# Mutating an antibody Fv against a MerR family regulator

The target was a MerR family transcriptional regulator from Porphyromonadaceae.

Target sequence, possibly a single domain: MARRLFHRIKEVAHQLGEPVSTIRYWESVFPQISPQTTPKGVRQYTEKDIETFRAIRYLLREKGMTIEGAISQLNIKKTSLELRSDTLCQLRQIRHQLQALREALD

Starting Fv, with heavy (HC) and light (LC) chains each numbered sequentially: VH: QVQLVESGGGLVQPGGSLRLSCAASGLTSSDPSSNWVRQAPGKGLEWVSVIFKTGDTYYADSVKGRFTISRHNSKNTLYLEMNSLRPEDTAVYYCARGRRFSYVGMAVWGQGTTVTVSS VL: DIQLTQSPSSLSASVGDRVTITCQASQDNTYLINWYQQKPGKAPKLLIYDRKALETGVPSRFSASGSGTDFTFTISSLQPEDIATYYCQHIYFKDDLVQTFGGGTKVEIK

Computed backbone of the complex, before any changes:
């Protein structure tokens, strides 16, 4: 059960649709990201970390912000962005379920 | 004001080694990245290596396996250990790093240290 | 391999002219691009970072834009103090992280 609380960098990259090197880079420049590490130095990401990455991706890719602007935005609207991101995650899950159902009926 | 001062350059024979240093003043340990960039005489800029605050390191293909970037003691000093030097490594070597609010660009540069590799 | 082609390699223009420099990446994996100015005998100076952001103290006549593989740097009204070589710089994100400078553009006054 503890392993389901943490994700490895490849899974984070896959969920976000971003390269692993991008995830490492964002971690290095965004102070809002501070993942736990194992005693062997392996990074472990929580679901909260993933939602922070989703907010980062949205601000950079969809809103076209600079990294500096996105850092400032996250400090001001952290609670609102986290709630919006959680809702989007639920909606994506519902969409995938509906798409799978449609494909099964074909 | 942040200032960077490189040292350790000099004349070395091919196959030799040098260790460059870059001392920073006026900085805290919040710098997200530190870089080495070189410029051969009459040529353009060439990125050499970076170390991030996370400890992740990356190298240009031309120097992989021969050069090692590192940070020691309070992280106010950056190093480049250069081994198996070749004549094409002859250049002015700059250290460069971002400012706190310029996390993606090299906003602060030293004046450079000259490395000459020749017989 | 990712290549970064900067053009032109040199240009000559009059004071007050609009100057345009382009950088083209060989692959669409470029959203972190910076622009630098270097005067003879000096270290480079960051002008524009993160595609479009002006560094502190940089005059507003400097601007940059672009997306995908094509990026443009503009001096809206060339001044005598703008004589320099200009470089674009990319950060590429693959299995590894690689940084690349363009070949440079030498800007001179007619």
């Amino acid at each position: 059960m503890a392993r389901r609380l943490f994700h490895r960098i490849k899974e984070v990259a896959h969920q976000l649709g971003e390269p692993v090197s991008t995830i490492r880079y964002w971690e290095s420049v965004f102070p809002q990201i501070s993942p736990q590490t194992t005693p062997k130095g392996v990074r472990q990401y929580t679901e909260k970390d993933i939602e922070t990455f989703r907010a980062i991706r949205y601000l950079l890719r969809e809103k076209g912000m600079t990294i500096e602007g996105a850092i400032s935005q996250l400090n001001i609207k952290k609670t609102s962005l986290e709630l919006r991101s959680d809702t989007l995650c639920q909606l994506r899950q519902i969409r995938h379920q509906l798409q799978a159902l449609r494909e099964a009926l074909d | 004001q942040v200032q960077l001062v490189e040292s350790g350059g000099g004349l070395v024979q091919p196959g030799g080694s040098l260790r460059l240093s870059c001392a920073a003043s006026g900085l805290t340990s919040s710098d997200p990245s530190s870089n080495w960039v070189r410029q051969a005489p009459g040529k353009g800029l060439e990125w050499v290596s970076v170390i991030f605050k996370t400890g992740d390191t990356y190298y240009a293909d031309s120097v992989k396996g021969r050069f090692t970037i590192s940070r020691h003691n309070s992280k106010n000093t950056l190093y480049l250990e250069m081994n198996s030097l070749r004549p094409e490594d002859t250049a002015v070597y700059y250290c460069a790093r971002g400012r706190r609010f310029s996390y993606v660009g090299m906003a602060v540069w030293g004046q450079g240290t000259t490395v000459t590799v020749s017989s | 391999d990712i290549q970064l082609t900067q053009s032109p390699s040199s240009l000559s223009a009059s004071v007050g002219d609009r100057v345009t420099i382009t950088c083209q990446a060989s692959q669409d994996n470029t959203y972190l691009i910076n622009w630098y100015q270097q005067k003879p005998g000096k270290a480079p100076k960051l002008l524009i970072y993160d595609r479009k952001a002006l560094e502190t103290g940089v005059p507003s006549r400097f601007s940059a834009s672009g997306s995908g593989t094509d990026f443009t740097f503009t001096i809206s009204s060339l001044q005598p103090e703008d004589i320099a070589t200009y470089y674009c710089q990319h950060i590429y994100f693959k299995d590894d992280l690689v940084q690349t400078f363009g070949g440079g553009t030498k800007v001179e006054i007619k």

All structures and outcomes here were computed predictions, and none was measured at the bench.

## HC T54R

HC T54, in CDR-H2, rested against target S28. Replacing it with arginine was strongly disfavored by the calculation. The variant had no reliable binding pose, so contacts could not explain the result. The starting design remained the parent.

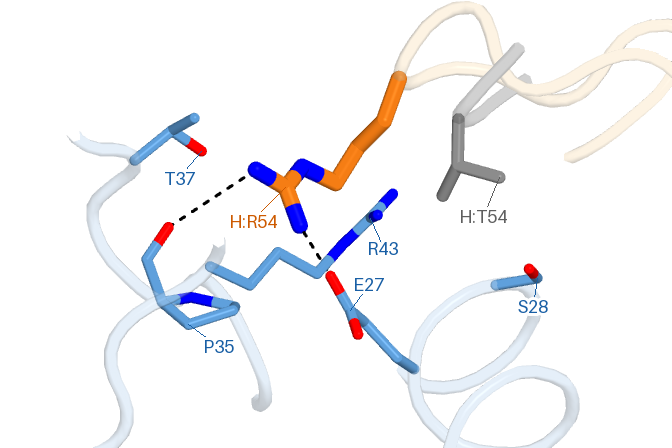
HC T54R near target E27, S28 and R43, with the old side chain gray, the new one orange and target residues blue. In every panel, a dashed line is a polar contact in that particular model; the discussion ignores those that don't recur across predictions.

## HC Y58F and LC K52L

HC Y58 only grazed target R24, while LC K52, in CDR-L2, lay against target T66 and hydrogen-bonded to the G64 backbone. This pair was expected to hurt badly and was dropped. The model settled on no convincing complex. Leucine cannot supply lysine's side-chain hydrogen bond, though either mutation could have been responsible.

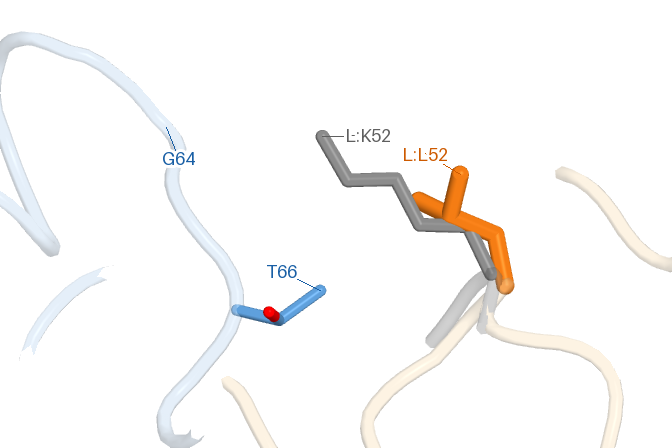
LC K52L beside target G64 and T66.

## LC Y49F and LC D50L

The framework residue LC Y49 hydrogen-bonded to target E68. Its CDR-L2 neighbor D50 touched target T66 and hydrogen-bonded to the I67 backbone. The calculation heavily disfavored the variant, and the parent stood. No dependable pose emerged, perhaps because both mutations removed polar groups that had partners on the target.

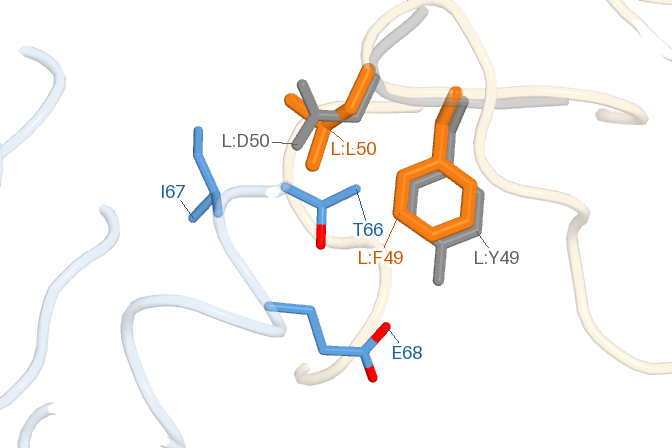
LC Y49F and D50L, overlaid on the parent's pose, with target T66, I67 and E68.

## HC Y58Q and LC Y49R

These mutations replaced the HC tyrosine that brushed target R24 and the LC tyrosine bonded to target E68. They were expected to hurt severely and were not kept. The binder's placement was uncertain. Arginine might in principle pair with E68, but an opposite charge does not guarantee suitable geometry.

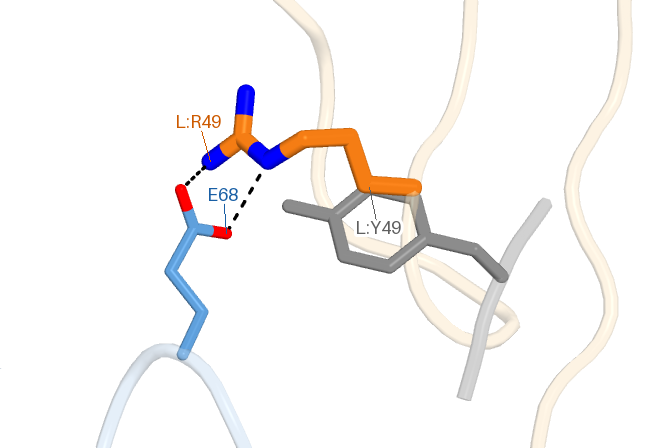
LC Y49R next to target E68.

## HC K53Y and LC F93Y

HC K53 lay against target S28 and hydrogen-bonded to its backbone. LC F93, in CDR-L3, covered target S21, T22 and Y25. Tyrosine at both positions was disfavored, leaving the parent in place. Without a trustworthy pose, the cost of losing the lysine could not be separated from that of adding a hydroxyl to a packed ring.

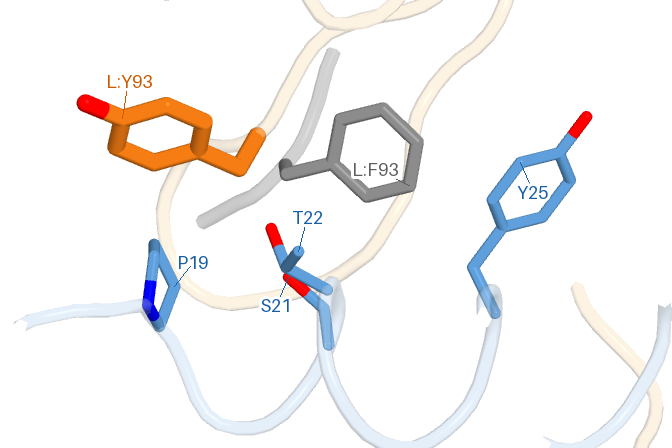
LC F93Y, superimposed on the parent's pose, near target S21, T22 and Y25.

## HC F52V and HC D56L

In CDR-H2, HC F52 packed against target Y25 and S28, and HC D56 formed a salt bridge with target R43. The calculation strongly disfavored this combination, which was discarded. It yielded no clear binding mode. Valine may have been too short to replace the ring, and leucine offered no charge for R43.

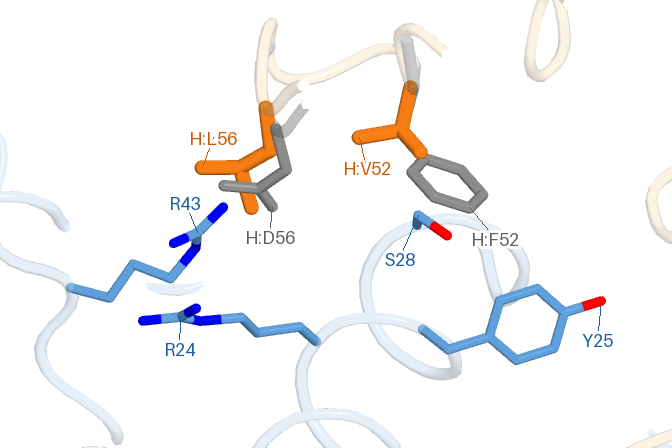
HC F52V and D56L, placed on the parent's pose, with target R24, Y25, S28 and R43.

## HC S33I

HC S33, in CDR-H1, had no consistent contact with the target. Isoleucine there was expected to help, and the variant became the parent.

HC I33 packed against target Y25 and S28, probably filling space that serine had left open. Nearby, HC F52 and D56 gained contact with target R24, and the HC K53 backbone hydrogen-bonded to target S28. HC F52 and T54 lost touch with S28, and LC K52 lost its bond to target G64, suggesting that this bond was dispensable.

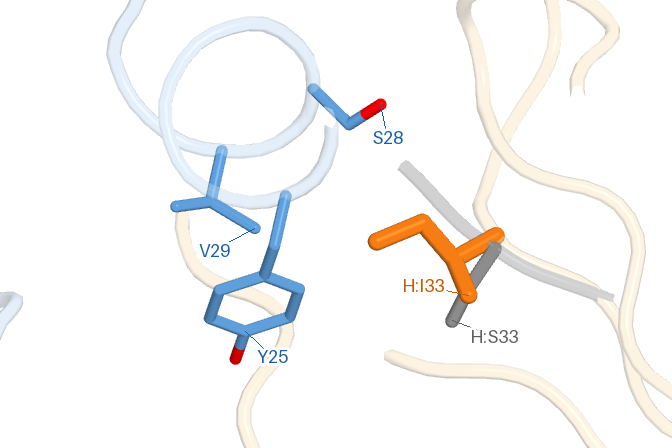
HC S33I with target Y25, S28 and V29, the earlier binder overlaid on the new pose.

## LC R51S and LC F93Y

LC R51, in CDR-L2, hydrogen-bonded to the backbone of target G64, and LC F93 still sat on target S21, T22 and Y25. Relative to the new parent, the pair was strongly disfavored and was set aside. The complex could not be modelled with confidence. Serine probably lacked the reach for G64, although F93Y had now appeared in two disfavored variants and may have contributed.

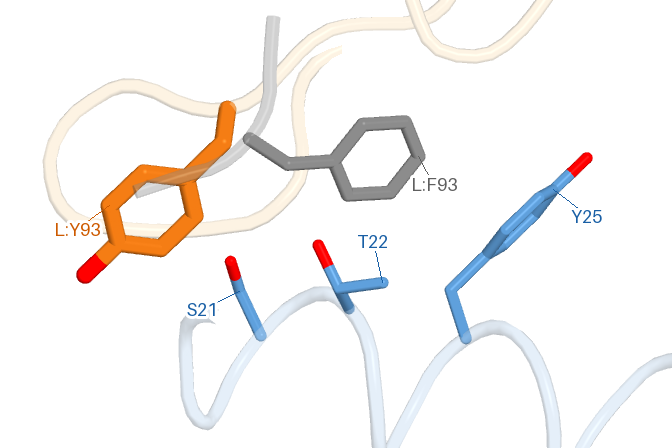
LC F93Y beside target S21, T22 and Y25.

## LC F93Q and LC K94T

This variant changed the same LC ring over target S21, T22 and Y25, along with LC K94, whose backbone hydrogen-bonded to S21. It was expected to hurt greatly, so the parent was retained. No credible pose was found. Threonine keeps the backbone groups, making lost aromatic packing the likelier, though unisolated, cause.

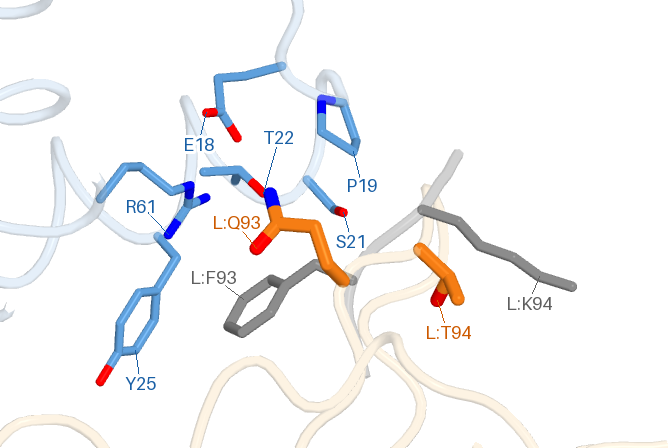
LC F93Q and K94T, overlaid on the parent's pose, near target S21, T22 and Y25.

## HC T54R and HC S102T

In the current parent, HC T54 touched target E27, and HC S102, in CDR-H3, hydrogen-bonded to target E68. The calculation favored the two mutations, and both were carried forward.

HC R54 formed a salt bridge with target E27 and hydrogen bonds to T37 and the P35 backbone. It also lay against target R43 despite their like charges. HC T102 made no persistent contact. The longer reach at HC 54 plausibly helped, but T54R alone had been strongly disfavored in the starting design. Its value therefore seemed to depend on HC S33I, S102T or both.

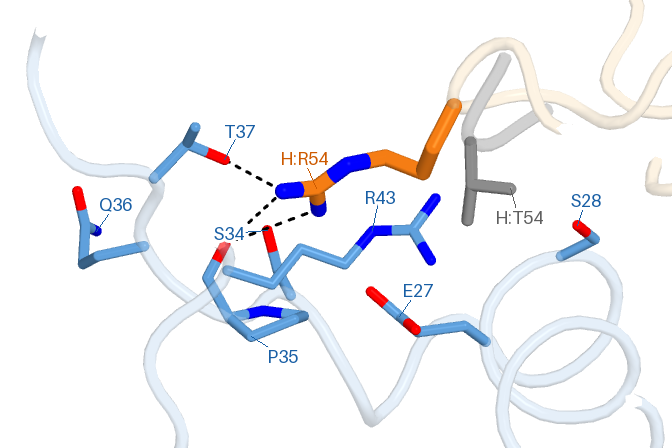
HC T54R among target E27, P35, T37 and R43.

## HC F52L and LC A53S

HC F52 now packed against target R24 and Y25, whereas LC A53, in CDR-L2, had no regular partner. This variant was favored and took over as parent.

HC L52 kept the ring's partners, LC S53 skimmed target T66, and LC L97 gained packing against target Y25. Leucine, longer than the valine tried earlier, may have maintained the contact while letting neighbors settle around Y25. Neither mutation was tested alone.

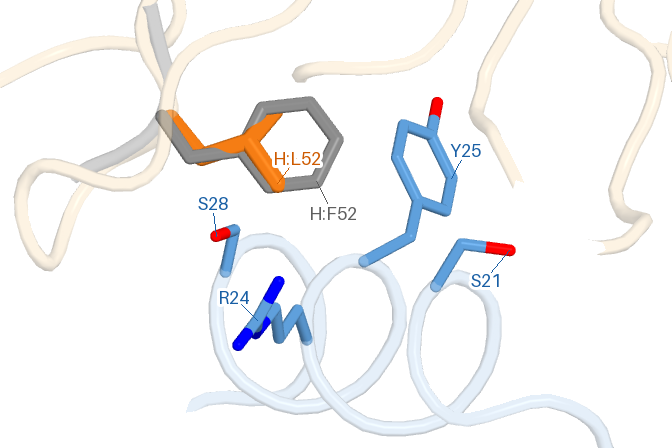
HC F52L near target R24, Y25 and S28.

## HC D56S

HC D56 leaned on target R24 and formed salt bridges with both R24 and R43. The change to serine was expected to hurt, so aspartate stayed. HC S56 scarcely reached R24, and HC Y58 lost its hydrogen bond to that arginine. This single mutation suggested that a negative charge suited the site between the target's arginines.

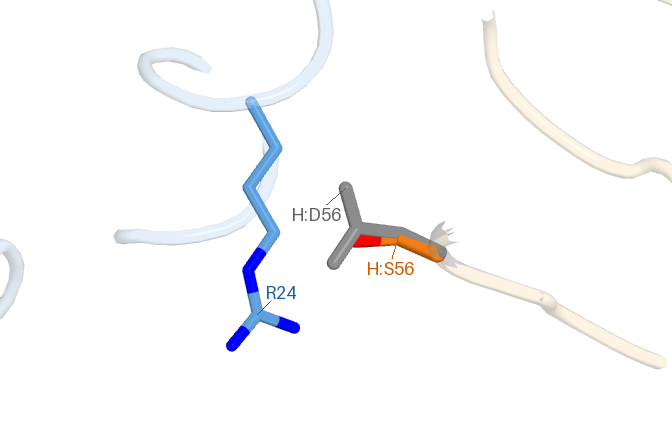
HC D56S with target R24, the parent superimposed on the variant's pose.

## LC L32V and LC K94G

LC L32, in CDR-L1, packed against target Y25 and I67, and LC K94 bonded to target S21 through its own backbone. The calculation was essentially indifferent to the pair, and the parent was unchanged. LC V32 touched Y25 and I67 only lightly, while LC G94 preserved the hydrogen bond. That bond apparently needed no side chain, and the reduced packing was either tolerated or offset.

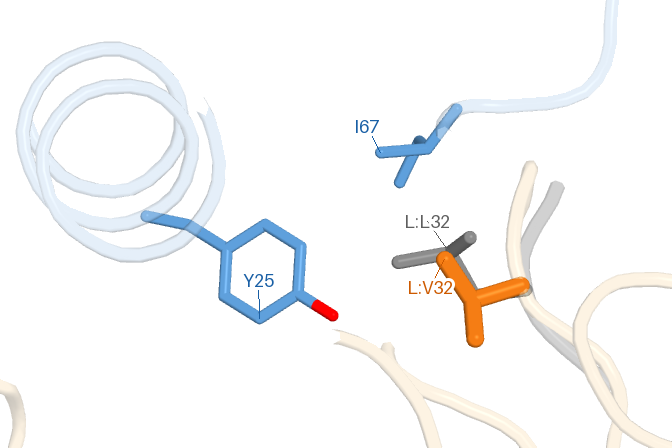
LC L32V beside target Y25 and I67.

## LC N29D and LC V98I

Neither LC N29, in CDR-L1, nor LC V98, in CDR-L3, steadily engaged the target. The mutations were expected to make little difference and were not adopted. The new residues also lacked lasting contacts, which probably explained the neutral result.

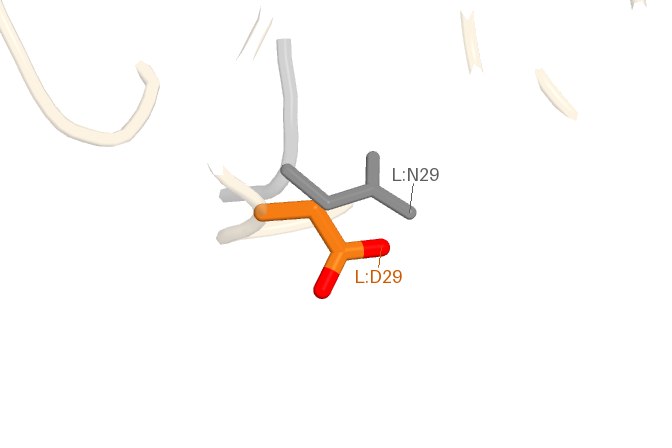
LC N29D, with no target residue close enough to draw.

## HC R54F, HC F101K, HC Y103A and LC K94G

HC R54 lay against target E27, P35 and R43, with a salt bridge to E27 and hydrogen bonds to T37 and the P35 backbone. In CDR-H3, HC F101 had no stable contact and HC Y103 touched target V29. The LC K94 backbone bonded to target S21. Together, the four mutations were favored by the calculation and were kept.

HC F54 packed against target E27, P35 and R43, and its backbone hydrogen-bonded to R43. HC A103 still reached V29, HC K101 found no steady partner, and LC G94 retained its bond. Removing a positive charge beside R43 may have outweighed the lost polar contacts, but no single mutation could be credited. There were possible costs too: HC D56 came close to the like-charged target E27, and HC Y58 lost its hydrogen bond to target R24.

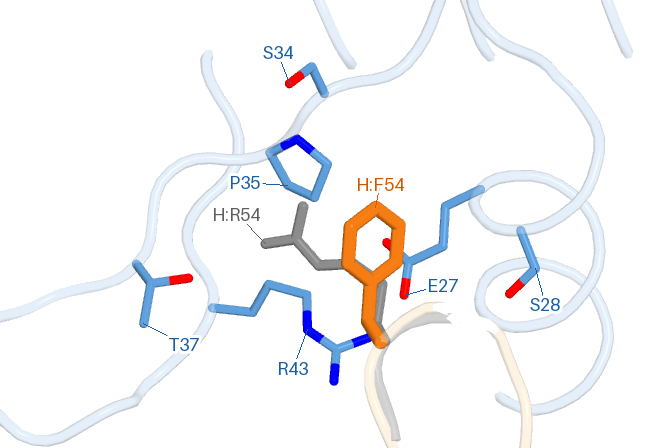
HC R54F among target E27, P35, T37 and R43.

## The resulting design

The last variant was the best overall, strongly favored over the start and with a confidently predicted interface. It carried HC S33I, F52L, T54F, F101K, S102T and Y103A, plus LC A53S and K94G.

Final sequence: VH: QVQLVESGGGLVQPGGSLRLSCAASGLTSSDPISNWVRQAPGKGLEWVSVILKFGDTYYADSVKGRFTISRHNSKNTLYLEMNSLRPEDTAVYYCARGRRKTAVGMAVWGQGTTVTVSS VL: DIQLTQSPSSLSASVGDRVTITCQASQDNTYLINWYQQKPGKAPKLLIYDRKSLETGVPSRFSASGSGTDFTFTISSLQPEDIATYYCQHIYFGDDLVQTFGGGTKVEIK

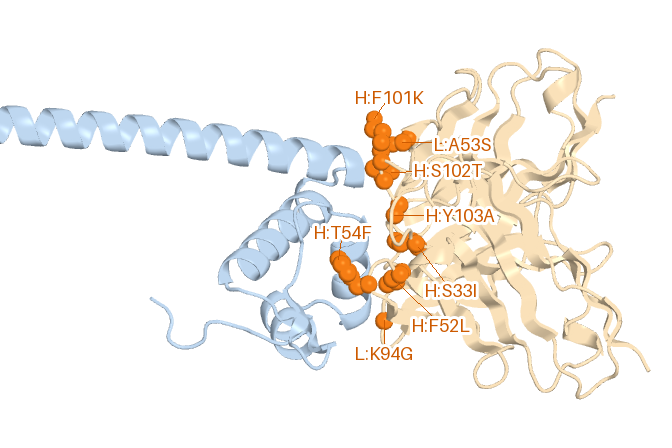
The final complex, with the target pale blue, the binder pale orange and side chains that differ from the start as orange spheres.

## What the predictions favored

The predictions favored nonpolar side chains around target Y25, supplied by HC I33 and L52 and by LC L32, I91, F93 and L97. Beside this cluster, they favored an acid at HC 56 for target R24 and R43. A large residue at HC 54 reached target E27, P35 and R43, although arginine was favored only alongside other mutations. Along target G64 to E68, the preferred designs kept the hydrogen bonds of LC Y49, D50 and R51, and HC V104 packed on I67. Small residues sufficed at HC 103 and at LC 94, which bonded through its backbone.

The clearest change to avoid was removing the charge at HC 56. Variants that replaced LC Y49, D50, R51 or K52, made LC F93 more polar, replaced HC K53 or Y58, or shortened HC 52 to valine were also disfavored, but those warnings came only from paired mutations.